User: How does this starting minibinder sit on its target, a cupin from Lewinellaceae?

Target (possibly one domain of the protein): MSTKVTQRGPATLIQLDPWEWIPNSCLPVIVYPGAFADDRPGMIERIKKRLHATNWGNMWVAGIYPYPHYHSNTHEALVMVEGSCTIQLGGPGGYTLEAGTGDVVLLPAGTGHSSPTESGYRVLGAYPGGRSWDLITDAADHRPPDDLPLPAHDPTGERGVMREVWQ

Starting design: QRFRWTPENRAAHKEAVLIYHRAGGDEEKLRRDFIARLGEKAYELFAELASESTPQEALYNVLEKAHKLGIRITVR

Computed backbone of the complex, before any changes:
């Protein structure tokens, strides 16, 4: 009932209501299926260059933590760089996203996420301006997301809708 | 046995990430607290991985690395 899924150009928009200690956001999660699809050698380095060019940094390549968590102090971009995984968005009862190589997922600050997928995938994470991130994993530490500036650029470039939909 | 995100591994990982963030860049506090809660071998593996990559990658991978080496990491 609380989750609303719509389409906007190349993007799927997922609006999540708060869940218990996970605030989520009034901004939608933005999913770009296949936006960075690239099966040539050197895919990760080319993706890093594209992200740097749009001022998304402080990158890592690993997996998504298996327990619900969120970052209160930054937005986040997740780029699937290998394999596929299930991403649980917004906490229990939120939205179950199936993501594969080349997909880009933009998470507004406060958005709960986790993955039950234990292996067979890699994800690249990046943050506007290369922000450092906090980690909120339970009700005792819960807090609302910061009031953050709109990132100057969508990490997918001019075709992205982030600046239109995150206003 | 292949690596699994058991409840024990999830608890250890959560503790490692919490210790890292609470240290706030204070390396001595990080080492002390990490060793106290997760053990000296766990910290040594984390530090080695972080030197080869980033702290975020090291936090994610340290439990699997320990598993492959036959080192058990538990919260104390």
């Amino acid at each position: 009932m609380s989750t609303k899924v719509t389409q906007r150009g190349p993007a799927t928009l997922i609006q999540l209501d708060p869940w218990e200690w996970i605030p989520n956001s009034c901004l939608p999660v933005i999913v770009y299926p296949g936006a960075f699809a690239d099966d040539r050698p050197g895919m990760i380095e080319r993706i890093k260059k594209r992200l740097h060019a749009t001022n998304w940094g402080n990158m890592w390549v690993a997996g998504i933590y298996p327990y619900p968590h969120y970052h209160s102090n930054t937005h986040e971009a997740l780029v699937m760089v290998e394999g596929s995984c299930t991403i649980q968005l917004g906490g229990p009862g939120g939205y179950t996203l199936e993501a594969g190589t080349g997909d880009v997922v933009l998470l507004p600050a406060g958005t709960g996420h986790s993955s039950p997928t234990e292996s067979g995938y890699r994800v690249l994470g990046a943050y506007p301006g290369g922000r450092s991130w906090d980690l909120i994993t339970d009700a005792a530490d819960h807090r609302p997301p910061d009031d953050l500036p709109l990132p100057a650029h969508d990490p997918t470039g001019e075709r992205g809708v982030m600046r239109e939909v995150w206003q | 046995q292949r690596f699994r995100w058991t409840p024990e591994n999830r608890a250890a990982h959560k503790e490692a990430v919490l210790i890292y963030h609470r240290a706030g860049g204070d390396e001595e506090k990080l080492r002390r607290d990490f060793i106290a809660r997760l053990g000296e071998k766990a910290y040594e593996l984390f530090a080695e991985l972080a030197s080869e990559s980033t702290p975020q990658e090291a936090l994610y991978n340290v439990l699997e690395k320990a598993h492959k080496l036959g080192i058990r990491i538990t919260v104390r």

Model: Every structure and binding effect described here is computed, not measured. In the binder's opening loop, Arg4 forms a salt bridge with target Glu118, and Trp5 rests against Pro66 and Glu118. Along binder helix 1, Arg10, His13, Lys14, Val17 and His21 cover target Tyr65 to Tyr67, Trp133 and Leu135. From helix 4, Gln56, Glu57 and Tyr60 meet the target stretch from Asn58 to Tyr65, along with Trp133.

User: What does p.Gly24Lys do to the binder?

Model: Gly24 sits in a loop with no lasting target contact. Predicted affinity is essentially unchanged, so the starting design remains the incumbent, the best so far and the basis for the next mutant. Lysine finds no partner either, which probably explains this, although binder Gln56 loses its hydrogen bond to target Asn58.

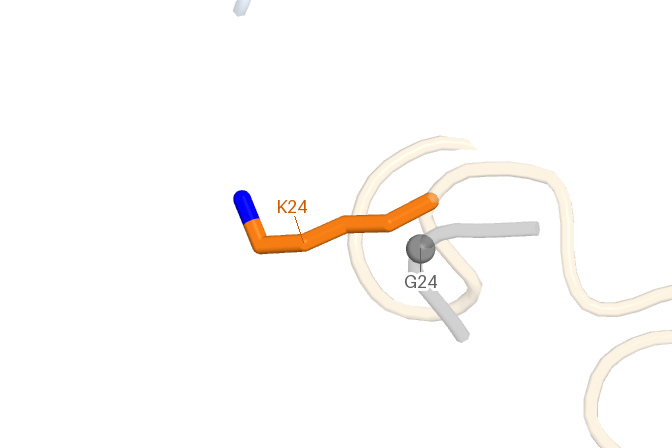
The p.Gly24Lys site, with old in gray, new in orange and no target residue near enough to appear in blue. Only one of the repeated predictions is pictured each time, with dashes for its possible hydrogen bonds; the text goes by what most predictions agree on, which may be fewer bonds.

User: And p.His21Leu?

Model: His21, in helix 1, lies against target Trp133 and hydrogen-bonds to its backbone. Predicted affinity increases greatly, and this mutant becomes the incumbent. Leucine contacts target Trp133, Asp134 and Leu135, while binder Val17 reaches Trp133 and binder Leu18 reaches Leu135. A continuous nonpolar patch seems worth more here than the hydrogen bond.

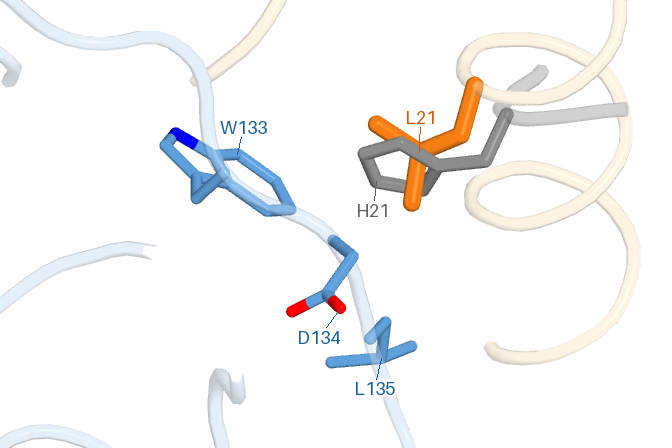
Mutation p.His21Leu beside target Trp133, Asp134 and Leu135.

User: What about p.Lys14Pro?

Model: Lys14, in helix 1, lies along target Tyr67 and Thr137. The mutation is predicted to impair binding and is dropped. Proline keeps only Tyr67; binder Leu18 also leaves target Leu135, and binder Trp5 loses a backbone hydrogen bond to target Glu118. Lacking an amide hydrogen, proline may distort the helix.

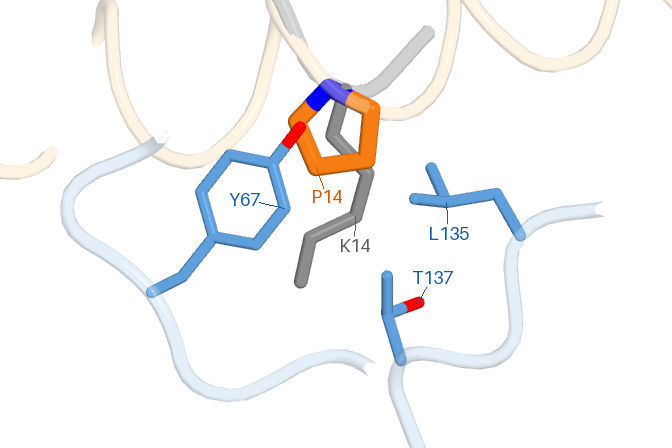
Mutation p.Lys14Pro with target Tyr67, Leu135 and Thr137.

User: How does p.Arg10Ser + p.Lys14Gln + p.Leu21Gln fare?

Model: In helix 1, Arg10 touches target Pro66, Lys14 touches Tyr67 and Thr137, and Leu21 covers Trp133 through Leu135. This mutant is predicted to bind far worse than the incumbent. Ser10 only grazes the target. Gln14 and Gln21 gain hydrogen bonds to target Thr137 and the Trp133 backbone, respectively, but Gln21 gives up Asp134 and Leu135. Lost packing plausibly outweighs the new bonds, though no single mutation can be blamed.

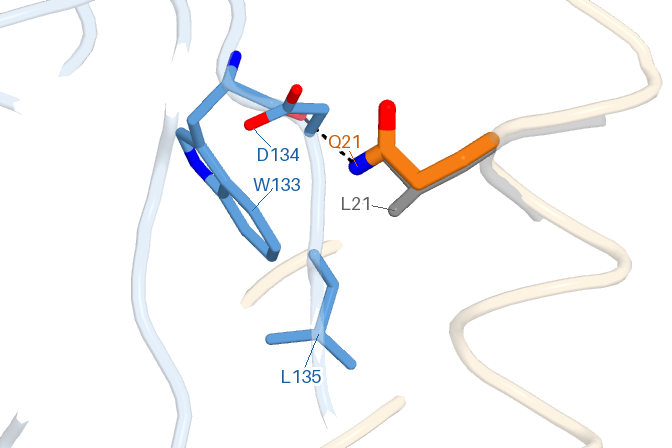
The p.Leu21Gln site with target Trp133, Asp134 and Leu135.

User: What happens with p.His13Asn?

Model: His13, in helix 1, contacts target Tyr65 and Tyr67 and hydrogen-bonds to the latter. The change is predicted to stabilize the complex and is carried forward. Asparagine makes the same contacts, so they do not explain the gain; perhaps a smaller polar group fits more easily beside the rings.

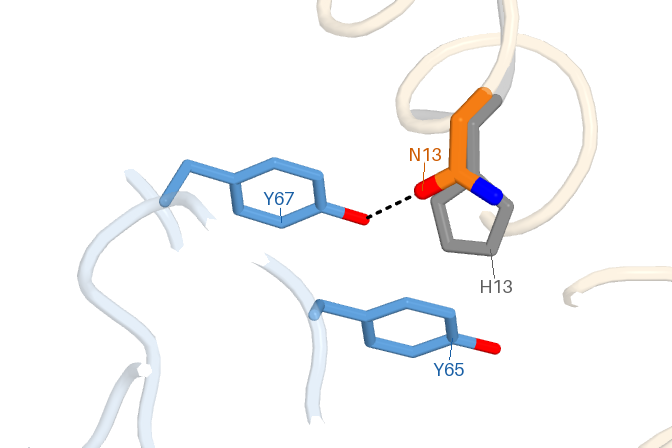
Mutation p.His13Asn beside target Tyr65 and Tyr67.

User: And p.Leu59Phe?

Model: Leu59, in helix 4, only brushes target Tyr65. Predicted affinity decreases, so leucine stays. Phenylalanine makes glancing contact with target Tyr65 and Trp133, and its added bulk may be awkward at this edge of the interface.

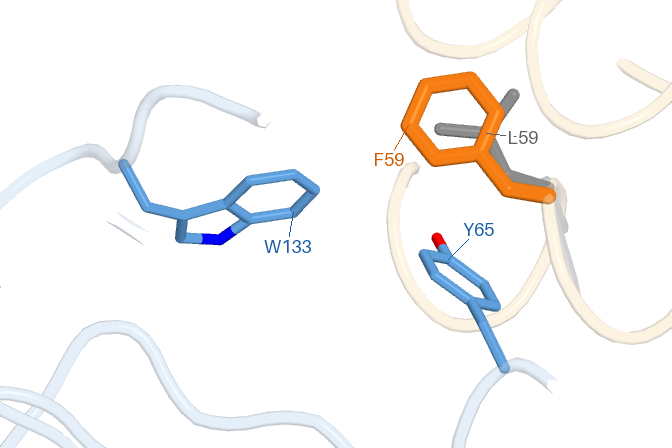
Mutation p.Leu59Phe near target Tyr65 and Trp133.

User: What does p.Tyr60Arg do?

Model: Binder Tyr60, in helix 4, lies across target Ala62, Gly63, Ile64 and Tyr65. The mutation is predicted to destabilize the complex severely. Arginine reaches target Trp60 and keeps Ala62 and Tyr65 but leaves Gly63 and Ile64, while binder Leu21 loses target Leu135. A flat ring probably covers this loop better than a flexible, charged chain.

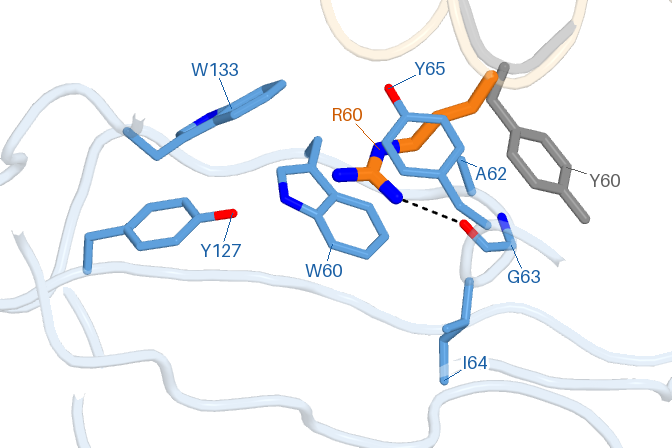
Mutation p.Tyr60Arg with target Trp60, Ala62 through Tyr65, Tyr127 and Trp133.

User: How about p.Glu57Asp?

Model: Glu57, in helix 4, contacts target Trp60 and Val61 and hydrogen-bonds to the Val61 backbone. The mutant is predicted to bind worse and is set aside. Aspartate keeps both Val61 interactions but, being one carbon shorter, misses Trp60. That loss may contribute, without necessarily being the cause.

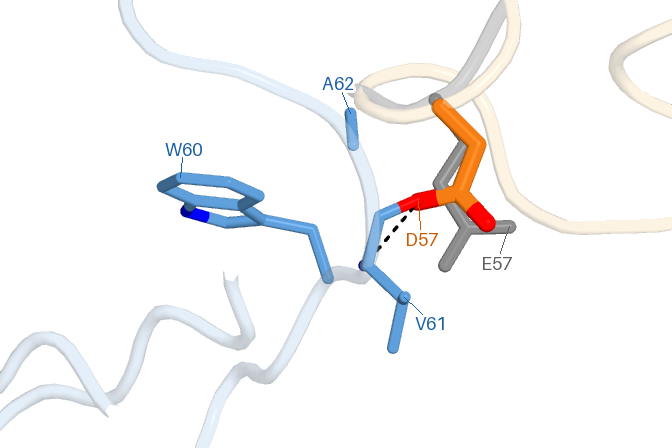
Mutation p.Glu57Asp beside target Trp60, Val61 and Ala62.

User: And p.Lys14Trp?

Model: The incumbent's Lys14 still rests against target Tyr67 and Thr137. Predicted affinity decreases sharply. Tryptophan keeps both partners and adds a hydrogen bond to Thr137, so the contacts do not account for the drop. The site may accommodate a slender, flexible chain more readily than a rigid ring.

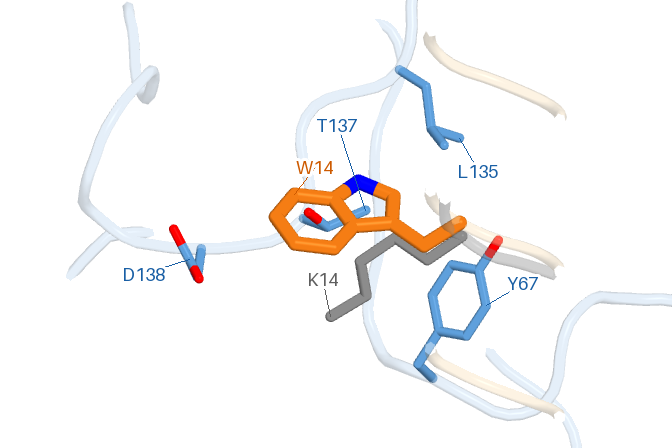
Mutation p.Lys14Trp with target Tyr67, Leu135, Thr137 and Asp138.

User: What comes of p.Leu59Trp?

Model: Leu59 has just its light contact with target Tyr65. Replacing it is predicted to impair binding greatly. Tryptophan hydrogen-bonds to Tyr65 and presses against both it and target Trp133. Since the penalty grows from phenylalanine to tryptophan, crowding is a reasonable inference: more contact need not mean a better fit.

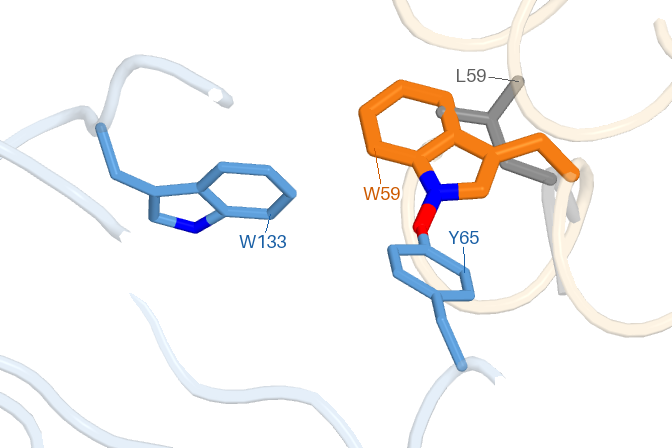
Mutation p.Leu59Trp beside target Tyr65 and Trp133.

User: What about p.Glu57Met?

Model: Glu57 meets target Trp60 and Val61, with its hydrogen bond to the Val61 backbone. Much worse binding is predicted, and the incumbent stands. Methionine retains only the packing against Val61. Losing the other interactions may matter in this design, though the contacts alone cannot establish that.

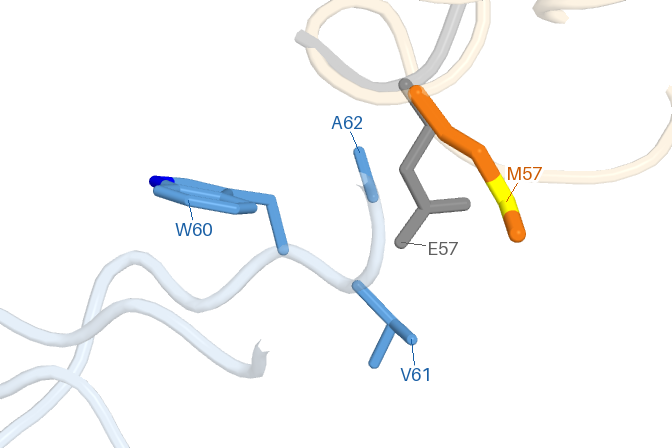
Mutation p.Glu57Met with target Trp60, Val61 and Ala62.

User: How does p.Arg10Ile + p.Leu18Lys + p.Val62Leu fare?

Model: In helix 1, Arg10 touches target Pro66 and Leu18 touches target Leu135; Val62, in helix 4, has no persistent target partner. Together the mutations are predicted to improve binding, and all three join the incumbent. Ile10 contacts target Pro66 and Tyr67, Lys18 skims target Thr137, Asp138 and Asp141, and Leu62 stays off the interface. Target Tyr65 gains binder Trp5 and loses binder Val17. Nonpolar packing by isoleucine or a positive charge near the aspartates could help, but neither effect is isolated.

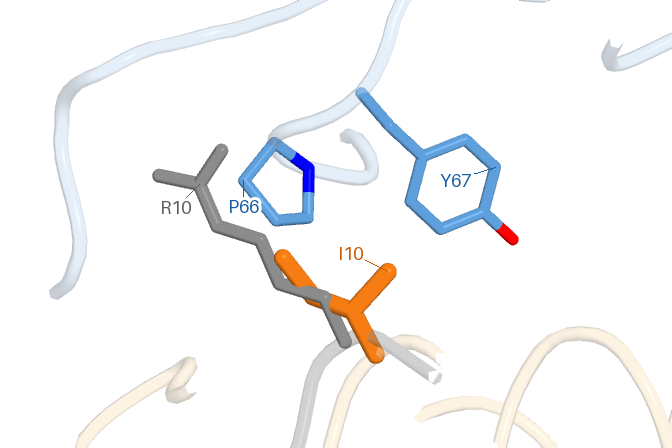
The p.Arg10Ile site beside target Pro66 and Tyr67.

User: And p.Ile10Arg + p.Gln56Ile + p.Glu57Met?

Model: Ile10 covers target Pro66 and Tyr67, Gln56 meets target Trp60 and Trp133, and Glu57 engages target Trp60 and Val61. The combination is predicted to destabilize the complex strongly. Arg10 keeps only Tyr67, Ile56 retains both tryptophans, and Met57 touches only target Ala62, without the hydrogen bond. Binder Arg4 also loses its salt bridge. Methionine is a suspect, given its earlier result alone, but the others may contribute.

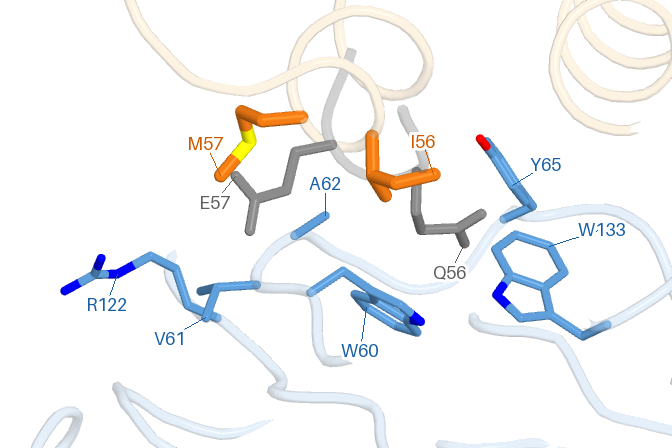
Mutations p.Gln56Ile + p.Glu57Met with target Trp60, Val61, Ala62, Tyr65, Arg122 and Trp133.

User: What does p.Trp5Lys do?

Model: Trp5, in the opening loop, contacts target Tyr65, Pro66 and Glu118, and its backbone hydrogen-bonds to Glu118. Predicted affinity decreases, so tryptophan stays. Lysine touches only target Pro116. The binder also loses the Arg4 salt bridge, the Ile10 contact with Pro66 and the Glu57 hydrogen bond, suggesting that the broad ring helps seat the whole interface.

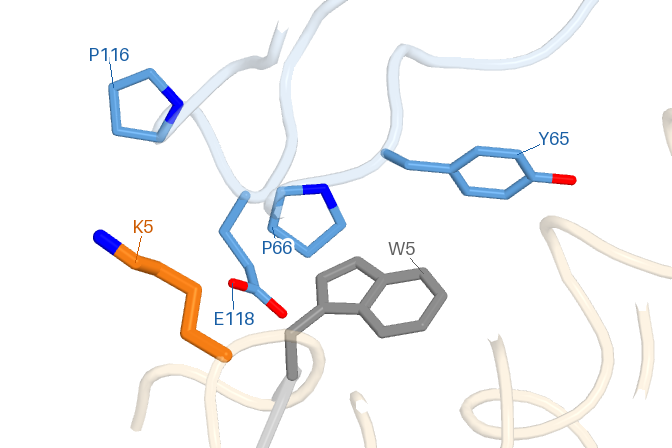
Mutation p.Trp5Lys with target Tyr65, Pro66, Pro116 and Glu118.

User: How about p.Glu57Tyr?

Model: Glu57 still lies against target Trp60 and Val61, bonded to the latter's backbone. Predicted affinity holds about level, and the incumbent is retained. Tyrosine merely grazes target Val61 and Ala62. Glutamate's interactions therefore appear dispensable in this case, and the contacts do not explain why tyrosine is tolerated when aspartate and methionine are not.

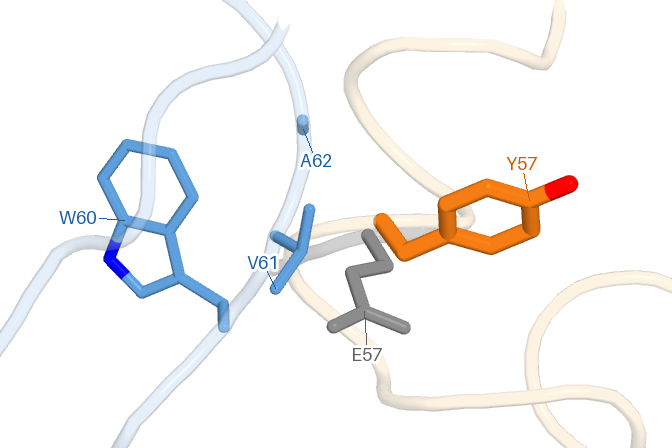
Mutation p.Glu57Tyr near target Trp60, Val61 and Ala62.

User: What does p.Tyr60Arg do in the current incumbent?

Model: Binder Tyr60 now covers target Ala62, Gly63 and Tyr65. The mutant is predicted to bind worse. Arginine again trades Gly63 for target Trp60. Binder Val17 regains target Tyr65, but binder Trp5 loses it and the Arg4 salt bridge disappears. The repeated direction supports a preference for a ring.

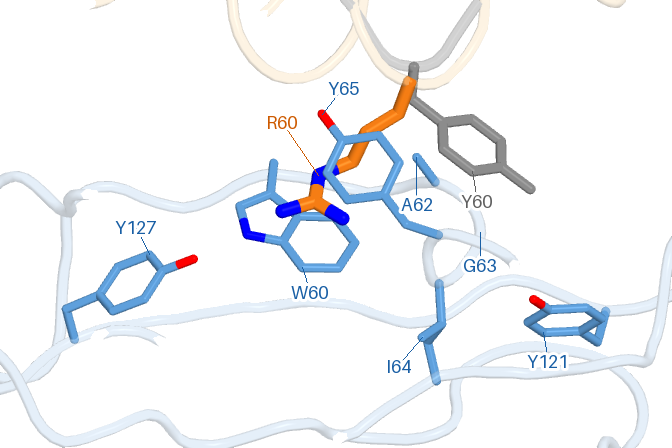
Mutation p.Tyr60Arg with target Trp60, Ala62 through Tyr65, Tyr121 and Tyr127.

User: And p.Tyr60Phe?

Model: Binder Tyr60 spans that same target patch of Ala62, Gly63 and Tyr65. Little change in binding is predicted, so tyrosine stays. Phenylalanine keeps those contacts and adds target Ile64, implying that the ring matters more than the hydroxyl.

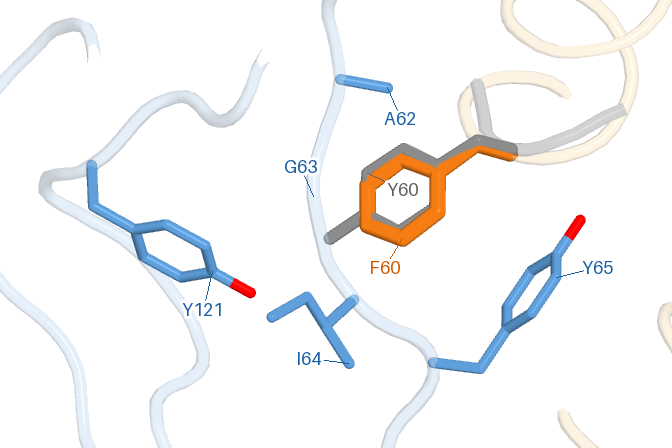
Mutation p.Tyr60Phe with target Ala62 through Tyr65 and Tyr121.

User: Which design is best overall?

Model: The incumbent, carrying p.Arg10Ile + p.His13Asn + p.Leu18Lys + p.His21Leu + p.Val62Leu. It is predicted to bind far better than the start, and its interface is modelled with confidence.

Final design: QRFRWTPENIAANKEAVKIYLRAGGDEEKLRRDFIARLGEKAYELFAELASESTPQEALYNLLEKAHKLGIRITVR

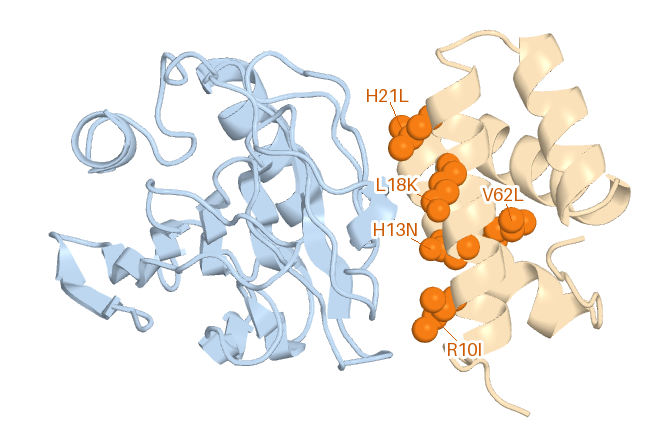
The final complex, with the target pale blue, the binder pale orange and side chains changed from the start as orange spheres.

User: What does this target want from a binder?

Model: The predictions favor close, largely nonpolar coverage of its loops. The clearest gain comes from leucine at binder position 21, which joins Val17 against target Trp133 and Leu135. Around target Ala62 to Tyr67, they favor tryptophan at binder position 5, a small polar asparagine at 13, a flexible lysine at 14, and tyrosine or phenylalanine at 60. Binder Ile10, Lys18 and Leu62 are supported only as a group.

Binder Arg4 pairs with target Glu118, and binder Gln56 meets target Trp60 and Trp133, though neither is tested alone. Position 57 accepts glutamate or tyrosine.

The predictions argue against lysine at 5, proline or tryptophan at 14, aspartate or methionine at 57, large aromatics at 59 and arginine at 60. They also disfavor buying a hydrogen bond with extra bulk or lost nonpolar packing.